Nanobody substitutions against a bacterial DUF5615 protein

The target is a bacterial DUF5615 domain-containing protein, and the sequence used may be one domain of it. The site is a largely hydrophobic surface of strands, flanking helices and loops.

Target sequence: MAGAPDAEVYQTALGKEAVLVTTDRGFGDVRSYPPSSHHGIIVLNVSPDPGQVRAVHRTLTMMLQTETSFAGTLFIVDGKKYRKRKQP

Starting nanobody (VHH) sequence: EVQLLESGGGEVQPGGSLRLSCAASGFTVSNYAMSWYRQAPGKQREWVSTILTYGLTLYAESVKGRFTISRDNAKNTLYLQMSSLRAEDTAVYYCAKLPGNTFLLNHPDPAYWGQGTLVTVKP

Modelled complex:
């Protein structure tokens, strides 16, 4: 299903206890998507510039090598570092 | 309509290589996140790799360093280059179109799947 609404994709992730990955920065809104309520959201803060894409890819790769769990956590990944939010 | 046609599967020796192809029609491959999944006999379908718009790639830990996902926008085709193949890689491999740049990493939820192509790794 192409183009499913954000709320529908989020509810599916909750029902499947799945980690949601996206380039849509709206999923980083902790009021709409509280970390305590989901099983992991990874927001990739990337632009179409090839250098930025490579930098974000390196950060994401490092994050995936470092982190053992995504549950209850929002990850924001950019070209320099990643950040995590576990609360509220 | 959306169609995904996988090919390139076959029988290969351990340590060998194969390249799977997925010819897409009814949409532009570069506008969507695209994935490969696989299903071994008696197991659930599992995620293998995803390529996002802008070219970011993600891999399951079991295939990292051995498989490479890519696409050719001129041919509207998704690829999976598999190397250092092991018996555990034997499965039917499926190409999948995801809804936009948002997807579920560890649970397949295919909007659109191809028919699959069989990869068999034998001694």
């Amino acid at each position: 299903m192409a183009g499913a609404p954000d709320a529908e994709v989020y509810q599916t992730a909750l029902g499947k206890e799945a980690v949601l990955v996206t380039t849509d920065r709206g999923f980083g809104d902790v009021r709409s998507y509280p970390p305590s309520s989901h099983h992991g959201i990874i927001v990739l803060n990337v632009s179409p510039d090839p250098g930025q894409v490579r930098a974000v890819h390196r950060t994401l790769t490092m994050m995936l090598q470092t982190e053992t769990s995504f549950a209850g956590t929002l990850f924001i990944v950019d070209g320099k570092k990643y950040r995590k939010r576990k609360q509220p | 309509e959306v169609q995904l046609l996988e090919s390139g599967g076959g029988e290969v020796q351990p340590g060998g290589s194969l390249r799977l192809s997925c010819a897409a029609s009814g949409f532009t491959v570069s506008n969507y996140a695209m994935s490969w999944y696989r299903q071994a006999p008696g197991k659930q379908r599992e995620w293998v790799s995803t390529i996002l718009t802008y070219g970011l790639t993600l891999y399951a830990e079991s295939v990292k360093g051995r498989f490479t996902i890519s696409r050719d926008n001129a041919k509207n085709t998704l690829y999976l280059q598999m190397s250092s193949l092991r018996a555990e890689d034997t499965a039917v491999y499926y190409c999948a179109k995801l809804p936009g740049n948002t997807f579920l990493l560890n649970h397949p939820d295919p909007a659109y799947w191809g028919q699959g192509t069989l990869v068999t790794v034998k001694p």

All structures and outcomes here are computed, and none is measured in a laboratory. Numbering is sequential along each chain, with no antibody scheme.

The binder starts with two loops on the target. In CDR3, Asn101, Phe103 and Leu105 pair backbone to backbone with target Thr23, Val21 and Val19. In CDR2, Tyr54, Leu56, Thr57 and Leu58 cover a patch between target Val46 and Leu60. Each mutant is built on the running best, initially this starting design.

Binder Leu56 rests against target Val46, Val53 and Val56, and binder Leu105 against target Val19. After Leu56 to Val and Leu105 to Met, is the binder expected to attach better?

Prediction: No, about as before, so neither substitution is kept. Val56 shifts to target Leu44 and His57, while Met105 keeps the old contacts and also reaches target Val21 and Phe70. One hydrophobic arrangement seems to replace another of similar value.

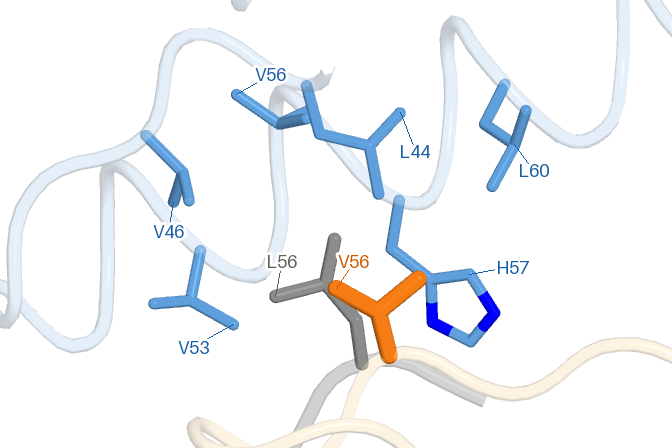
Leu56 to Val, with the old side chain gray, the new one orange, and target residues including Leu44, Val46 and His57 blue. These views use one predicted model apiece and draw its polar contacts as dashes; the text follows the consensus of the predictions, so the two can differ.

Binder Phe103 lies on target Val21, and binder Leu56 on the target's cluster of valines. Does predicted binding rise after Leu56 to Ile and Phe103 to Val?

Prediction: No, it stays flat, and the running best stands. Ile56 meets target Leu44, Val53 and His57, and Val103 preserves the pairing with target Val21. Binder Tyr54 loses target Ser47 and binder Leu104 loses target Ala18, possibly offsetting any gain.

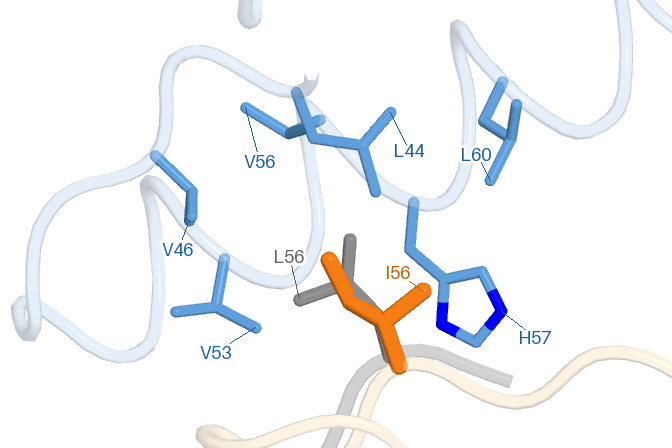
Leu56 to Ile among target Leu44, Val46, Val53, Val56 and His57.

Binder Tyr54 covers target Val46, Ser47 and Pro48, beside the valines under binder Leu56. How should the mutant with Tyr54 to Phe and Leu56 to Phe rank against the running best?

Prediction: Level with it, so it is set aside. Phe54 adds target Thr23 and Val53, and Phe56 adds target Leu44 and His57. Binder Thr53 gains a hydrogen bond as binder Thr102 loses one. The patch apparently accommodates these rings without rewarding the extra contact.

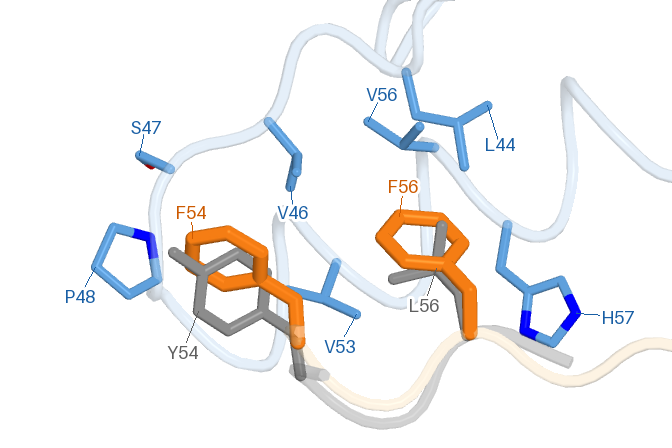
Tyr54 to Phe and Leu56 to Phe beside target Leu44, Val46, Pro48, Val53 and His57.

Binder Asn101, Phe103 and Leu105 line up along target Thr23, Val21 and Val19, while binder Leu56 sits on the valine cluster. After Leu56 to Ile, Asn101 to Leu, Phe103 to Gln and Leu105 to Ala, is attachment expected to improve?

Prediction: No, the binder attaches far less well, and the mutant is dropped. It cannot be placed reliably on the target. Losing a polar side chain and hydrophobic cover along the paired strand may be responsible, but no single substitution can be blamed.

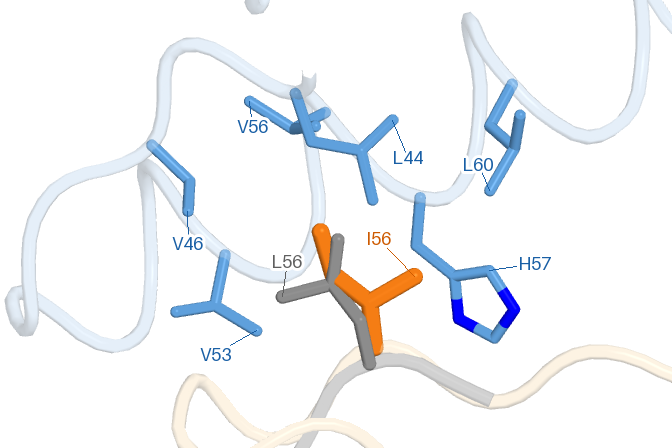
Leu56 to Ile, overlaid on the running best's pose, near target Leu44, Val46, Val53 and His57.

Binder Tyr32, in CDR1, makes no consistent contact with the target. Does computed binding rise after Tyr32 to Phe?

Prediction: No, it stays flat, and Tyr32 remains. Phe32 also stays off the interface, so the hydroxyl probably matters little.

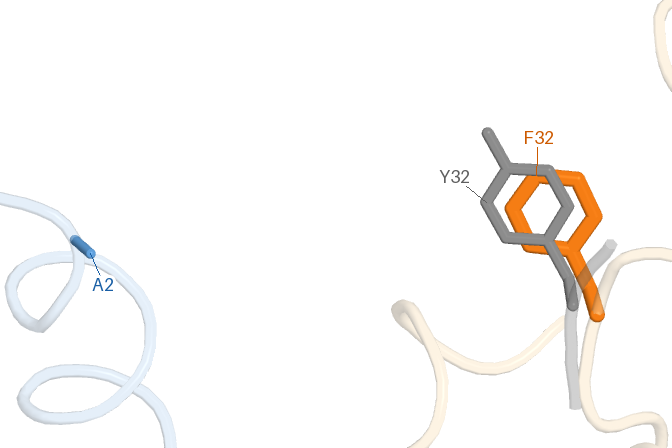
Tyr32 to Phe, shown with target Ala2.

Binder Thr102 nestles among target Val9, Leu20, Thr22 and Phe27 and hydrogen bonds to that threonine. Where should Thr102 to Val rank against the running best?

Prediction: Level with it, and Thr102 stays. Val102 holds the hydrophobic neighbours but loses target Thr22. Binder Asn101 loses its backbone pairing, and binder Leu104 loses target Thr12. A nonpolar side chain of similar shape may suit this pocket enough to compensate.

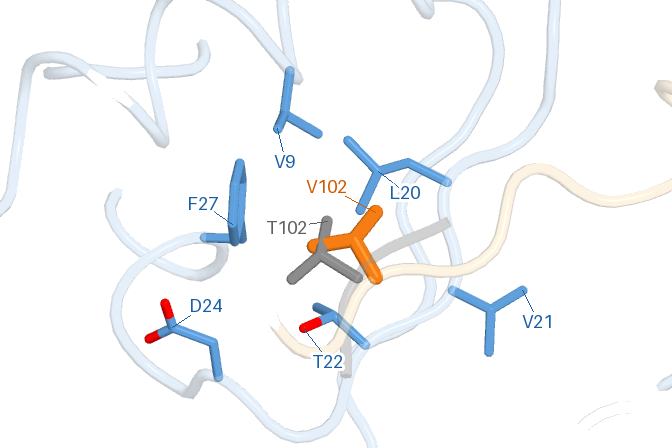
Thr102 to Val among target Val9, Leu20, Thr22 and Phe27.

Binder Leu52 only grazes target Thr23 and Leu44, while binder Leu56 contacts the valine cluster. After Leu52 to Phe and Leu56 to Ile, is the binder expected to attach better?

Prediction: Yes, it attaches better and becomes the running best. Phe52 lies against target Val21, Thr23 and Leu44, and Ile56 against target Leu44, Val46, Val56 and His57. Binder Pro99 gains target Val9, though binder Asn101 gives up a hydrogen bond to target Thr23. The ring plausibly fills space that leucine leaves open, but neither substitution is tested alone.

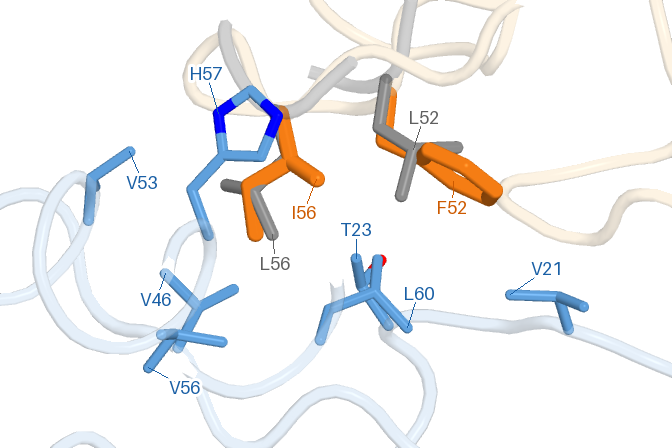
Leu52 to Phe and Leu56 to Ile with target Val21, Thr23, Val46, Val56 and His57.

Binder Asp109 touches target Lys16, and binder Tyr32 has no regular partner. Does modelled binding rise after Tyr32 to Asn and Asp109 to Lys?

Prediction: No, it stays flat, and neither is carried forward. Neither new residue holds a target contact, and binder Asn101 loses its backbone pairing. Tolerance of the charge reversal suggests that attraction to target Lys16 contributes little.

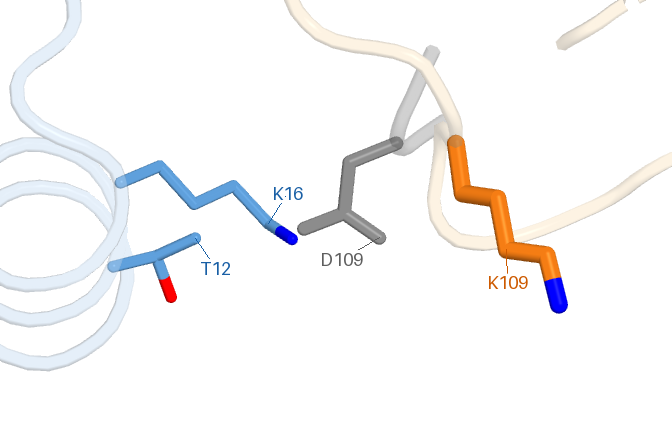
Asp109 to Lys near target Thr12 and Lys16.

Binder Pro110, late in CDR3, has no lasting contact with the target. How should Pro110 to Ala rank against the running best?

Prediction: Above it, so Ala110 is carried forward. Alanine makes no lasting contact either, while binder Thr57 loses a hydrogen bond to target His57 and binder Asp109 leaves target Lys16. The contacts do not explain the gain. Removing proline's backbone constraint may help the loop settle.

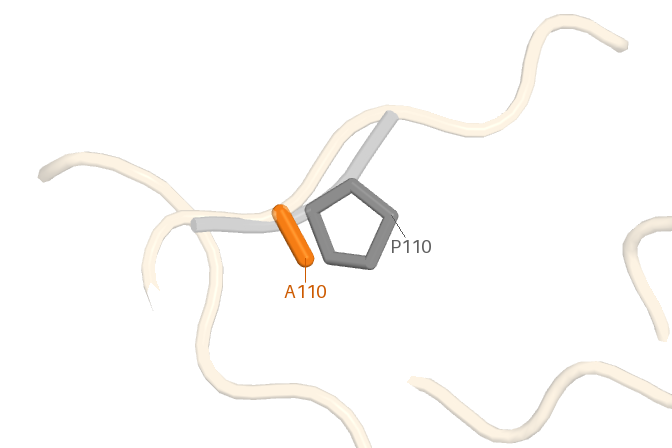
Pro110 to Ala, with no target residue close enough to draw.

Binder Tyr54 now spans target Val46, Ser47, Pro48 and Val53. After Tyr54 to Val, is attachment expected to improve?

Prediction: No, the binder attaches less well, and Tyr54 stays. Val54 reaches only target Val46. Since phenylalanine is tolerated in an earlier mutant, this target loop probably needs the breadth of a ring.

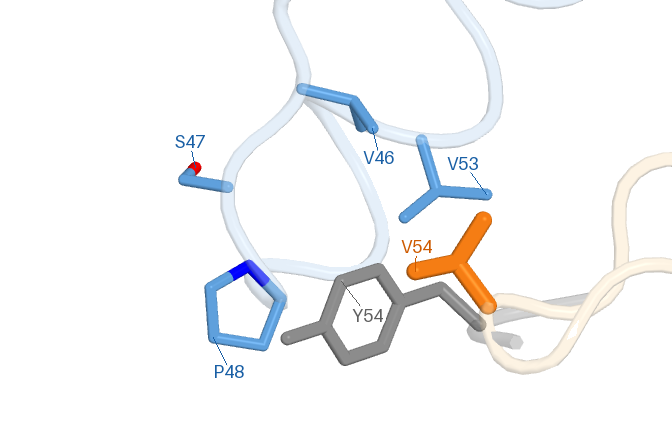
Tyr54 to Val beside target Val46, Ser47, Pro48 and Val53.

Binder His107 touches target Lys16 and Ala18 and hydrogen bonds to the lysine's backbone. The backbone of binder Pro108 also bonds to that lysine. Does predicted binding rise after His107 to Phe and Pro108 to Trp?

Prediction: No, it falls, and both are discarded. Phe107 leans on target Thr12 and Lys16, Trp108 finds no stable partner, and the hydrogen bonds disappear. Together, the bulky rings seem poorly suited to this polar edge.

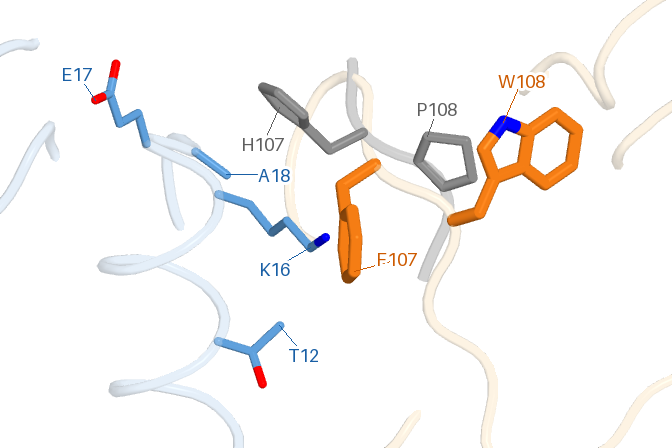
His107 to Phe and Pro108 to Trp with target Thr12, Lys16, Glu17 and Ala18.

Binder Asp109 now only brushes target Thr12 and Lys16. Where should Asp109 to Ile rank against the running best?

Prediction: Level with it, so nothing changes. Ile109 skims target Val9 and Thr12, probably too lightly for its hydrophobic surface to help.

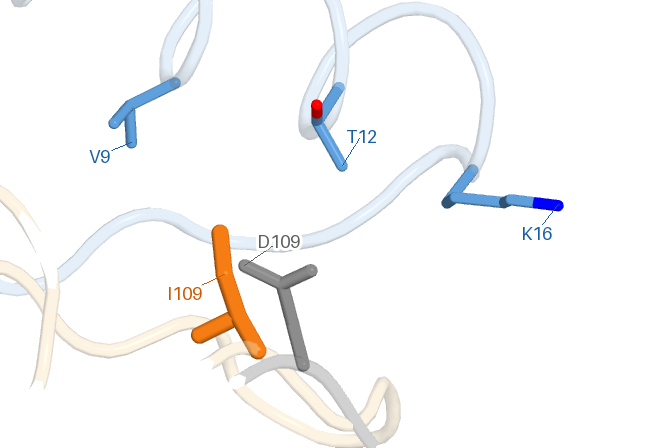
Asp109 to Ile near target Val9, Thr12 and Lys16.

Binder Phe52 covers target Val21, Thr23 and Leu44, and binder Phe103 shares that valine. After Phe52 to Arg and Phe103 to Tyr, is the binder expected to attach better?

Prediction: No, it attaches far less well, and the running best stands. No dependable bound arrangement emerges. Burying arginine's charge on a hydrophobic surface is a plausible cause, though the added hydroxyl may also contribute.

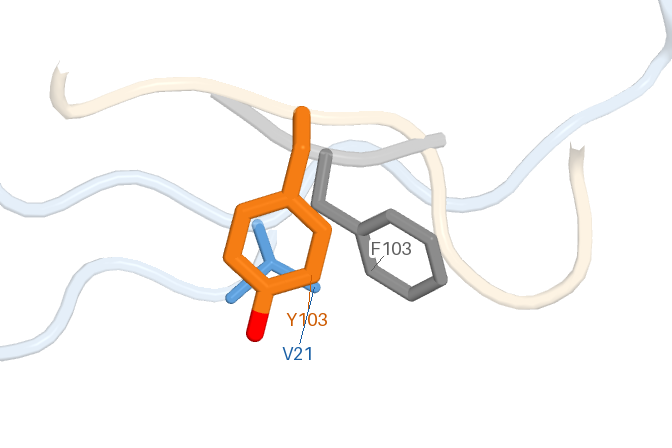
Phe103 to Tyr beside target Val21.

Binder Gly55 makes glancing contact with target His57. Does computed binding rise after Gly55 to Leu?

Prediction: No, it falls, and Gly55 is retained. Leu55 merely grazes target Val53, which binder Tyr54 no longer reaches. Glycine may permit a loop shape that positions the neighbouring ring.

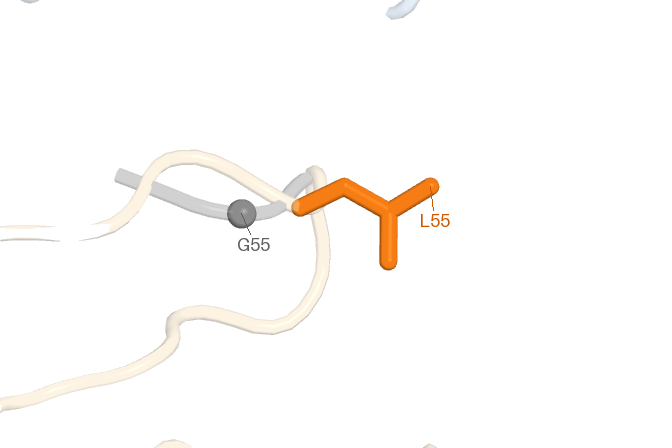
Gly55 to Leu, with no target residue near enough to be shown.

Binder Phe103 still rests on target Val21 and pairs with its backbone. How should Phe103 to Val alone rank against the running best?

Prediction: Above it, making this the running best. Val103 keeps those interactions, binder Leu58 now reaches target Val21, and binder Thr57 regains its hydrogen bond to target His57. Valine favors strand geometry and may leave room for CDR2. Its level result alongside Ile56 in the starting design suggests that the benefit depends on the surrounding residues.

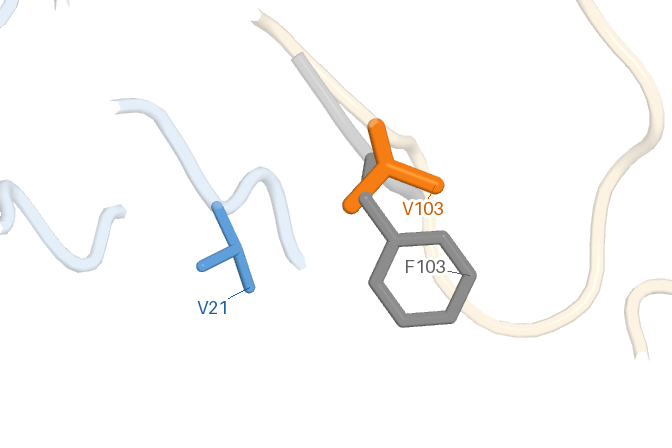
Phe103 to Val beside target Val21.

Binder Thr53 lightly touches target Thr23. After Thr53 to Lys, is attachment expected to improve?

Prediction: No, it is about as before, and Thr53 stays. Lys53 touches the same residue just as lightly, so its charge probably remains in solvent.

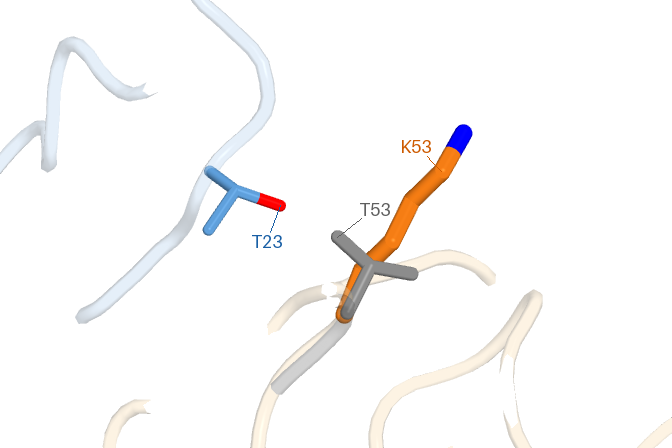
Thr53 to Lys near target Thr23.

Binder Pro99 and Asn106 currently have no consistent partners, binder His107 rests on target Lys16, and binder Asp109 brushes target Val9. Does modelled binding rise after Pro99 to Tyr, Asn106 to Gly, His107 to Thr and Asp109 to Ser?

Prediction: Yes, it rises, and all four are kept. Tyr99 settles against target Ala4 and Val9, and Thr107 maintains contact with target Lys16. Binder Gly106 and Ser109 stay off the interface, and binder Leu105 stops packing against target Val19 but keeps their backbone bond. The new ring may extend the interface, though its effect cannot be separated from the others.

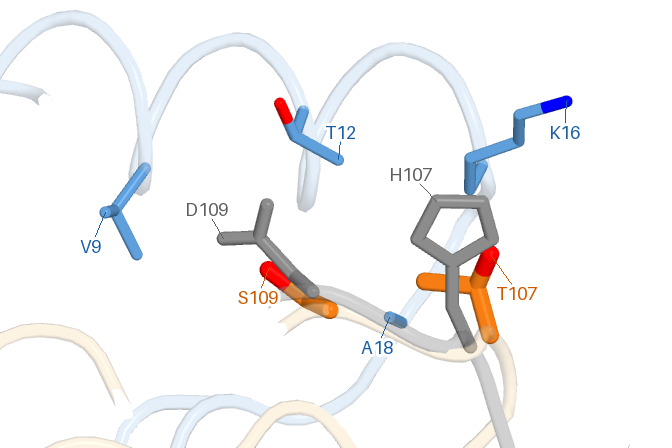
His107 to Thr and Asp109 to Ser with target Val9, Thr12, Lys16 and Ala18.

This mutant is the overall best, with a confidently modelled interface and predicted binding far better than the start. It carries Phe52, Ile56, Tyr99, Val103, Gly106, Thr107, Ser109 and Ala110.

Final sequence: EVQLLESGGGEVQPGGSLRLSCAASGFTVSNYAMSWYRQAPGKQREWVSTIFTYGITLYAESVKGRFTISRDNAKNTLYLQMSSLRAEDTAVYYCAKLYGNTVLLGTPSAAYWGQGTLVTVKP

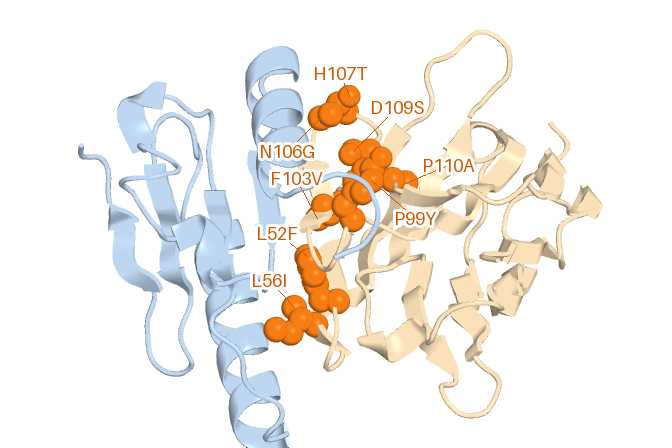
The whole final complex, with the target pale blue, the binder pale orange, and side chains that differ from the start as orange spheres.

The predictions favor a binder whose CDR3 positions 101, 103 and 105 pair with the backbone of target Thr23, Val21 and Val19. Along this binder stretch, the best design has asparagine at 101, compact valine at 103, and leucines at 104 and 105, while 102 accepts threonine or valine. Tyrosine at 99 and a small polar residue at 107 are supported only as part of a group, and alanine is preferred to proline at 110.

In CDR2, the predictions favor aromatic rings at 52 and 54, glycine at 55 and a hydrophobic residue at 56, with Thr57 bonding to target His57 and Leu58 covering target Val21 and Leu60. Binder positions 32, 53 and 109 appear tolerant. The changes to avoid are shrinking 54, enlarging 55, placing bulky rings at both 107 and 108, and combinations that bring charge onto the hydrophobic centre or strip nonpolar cover from the paired strand.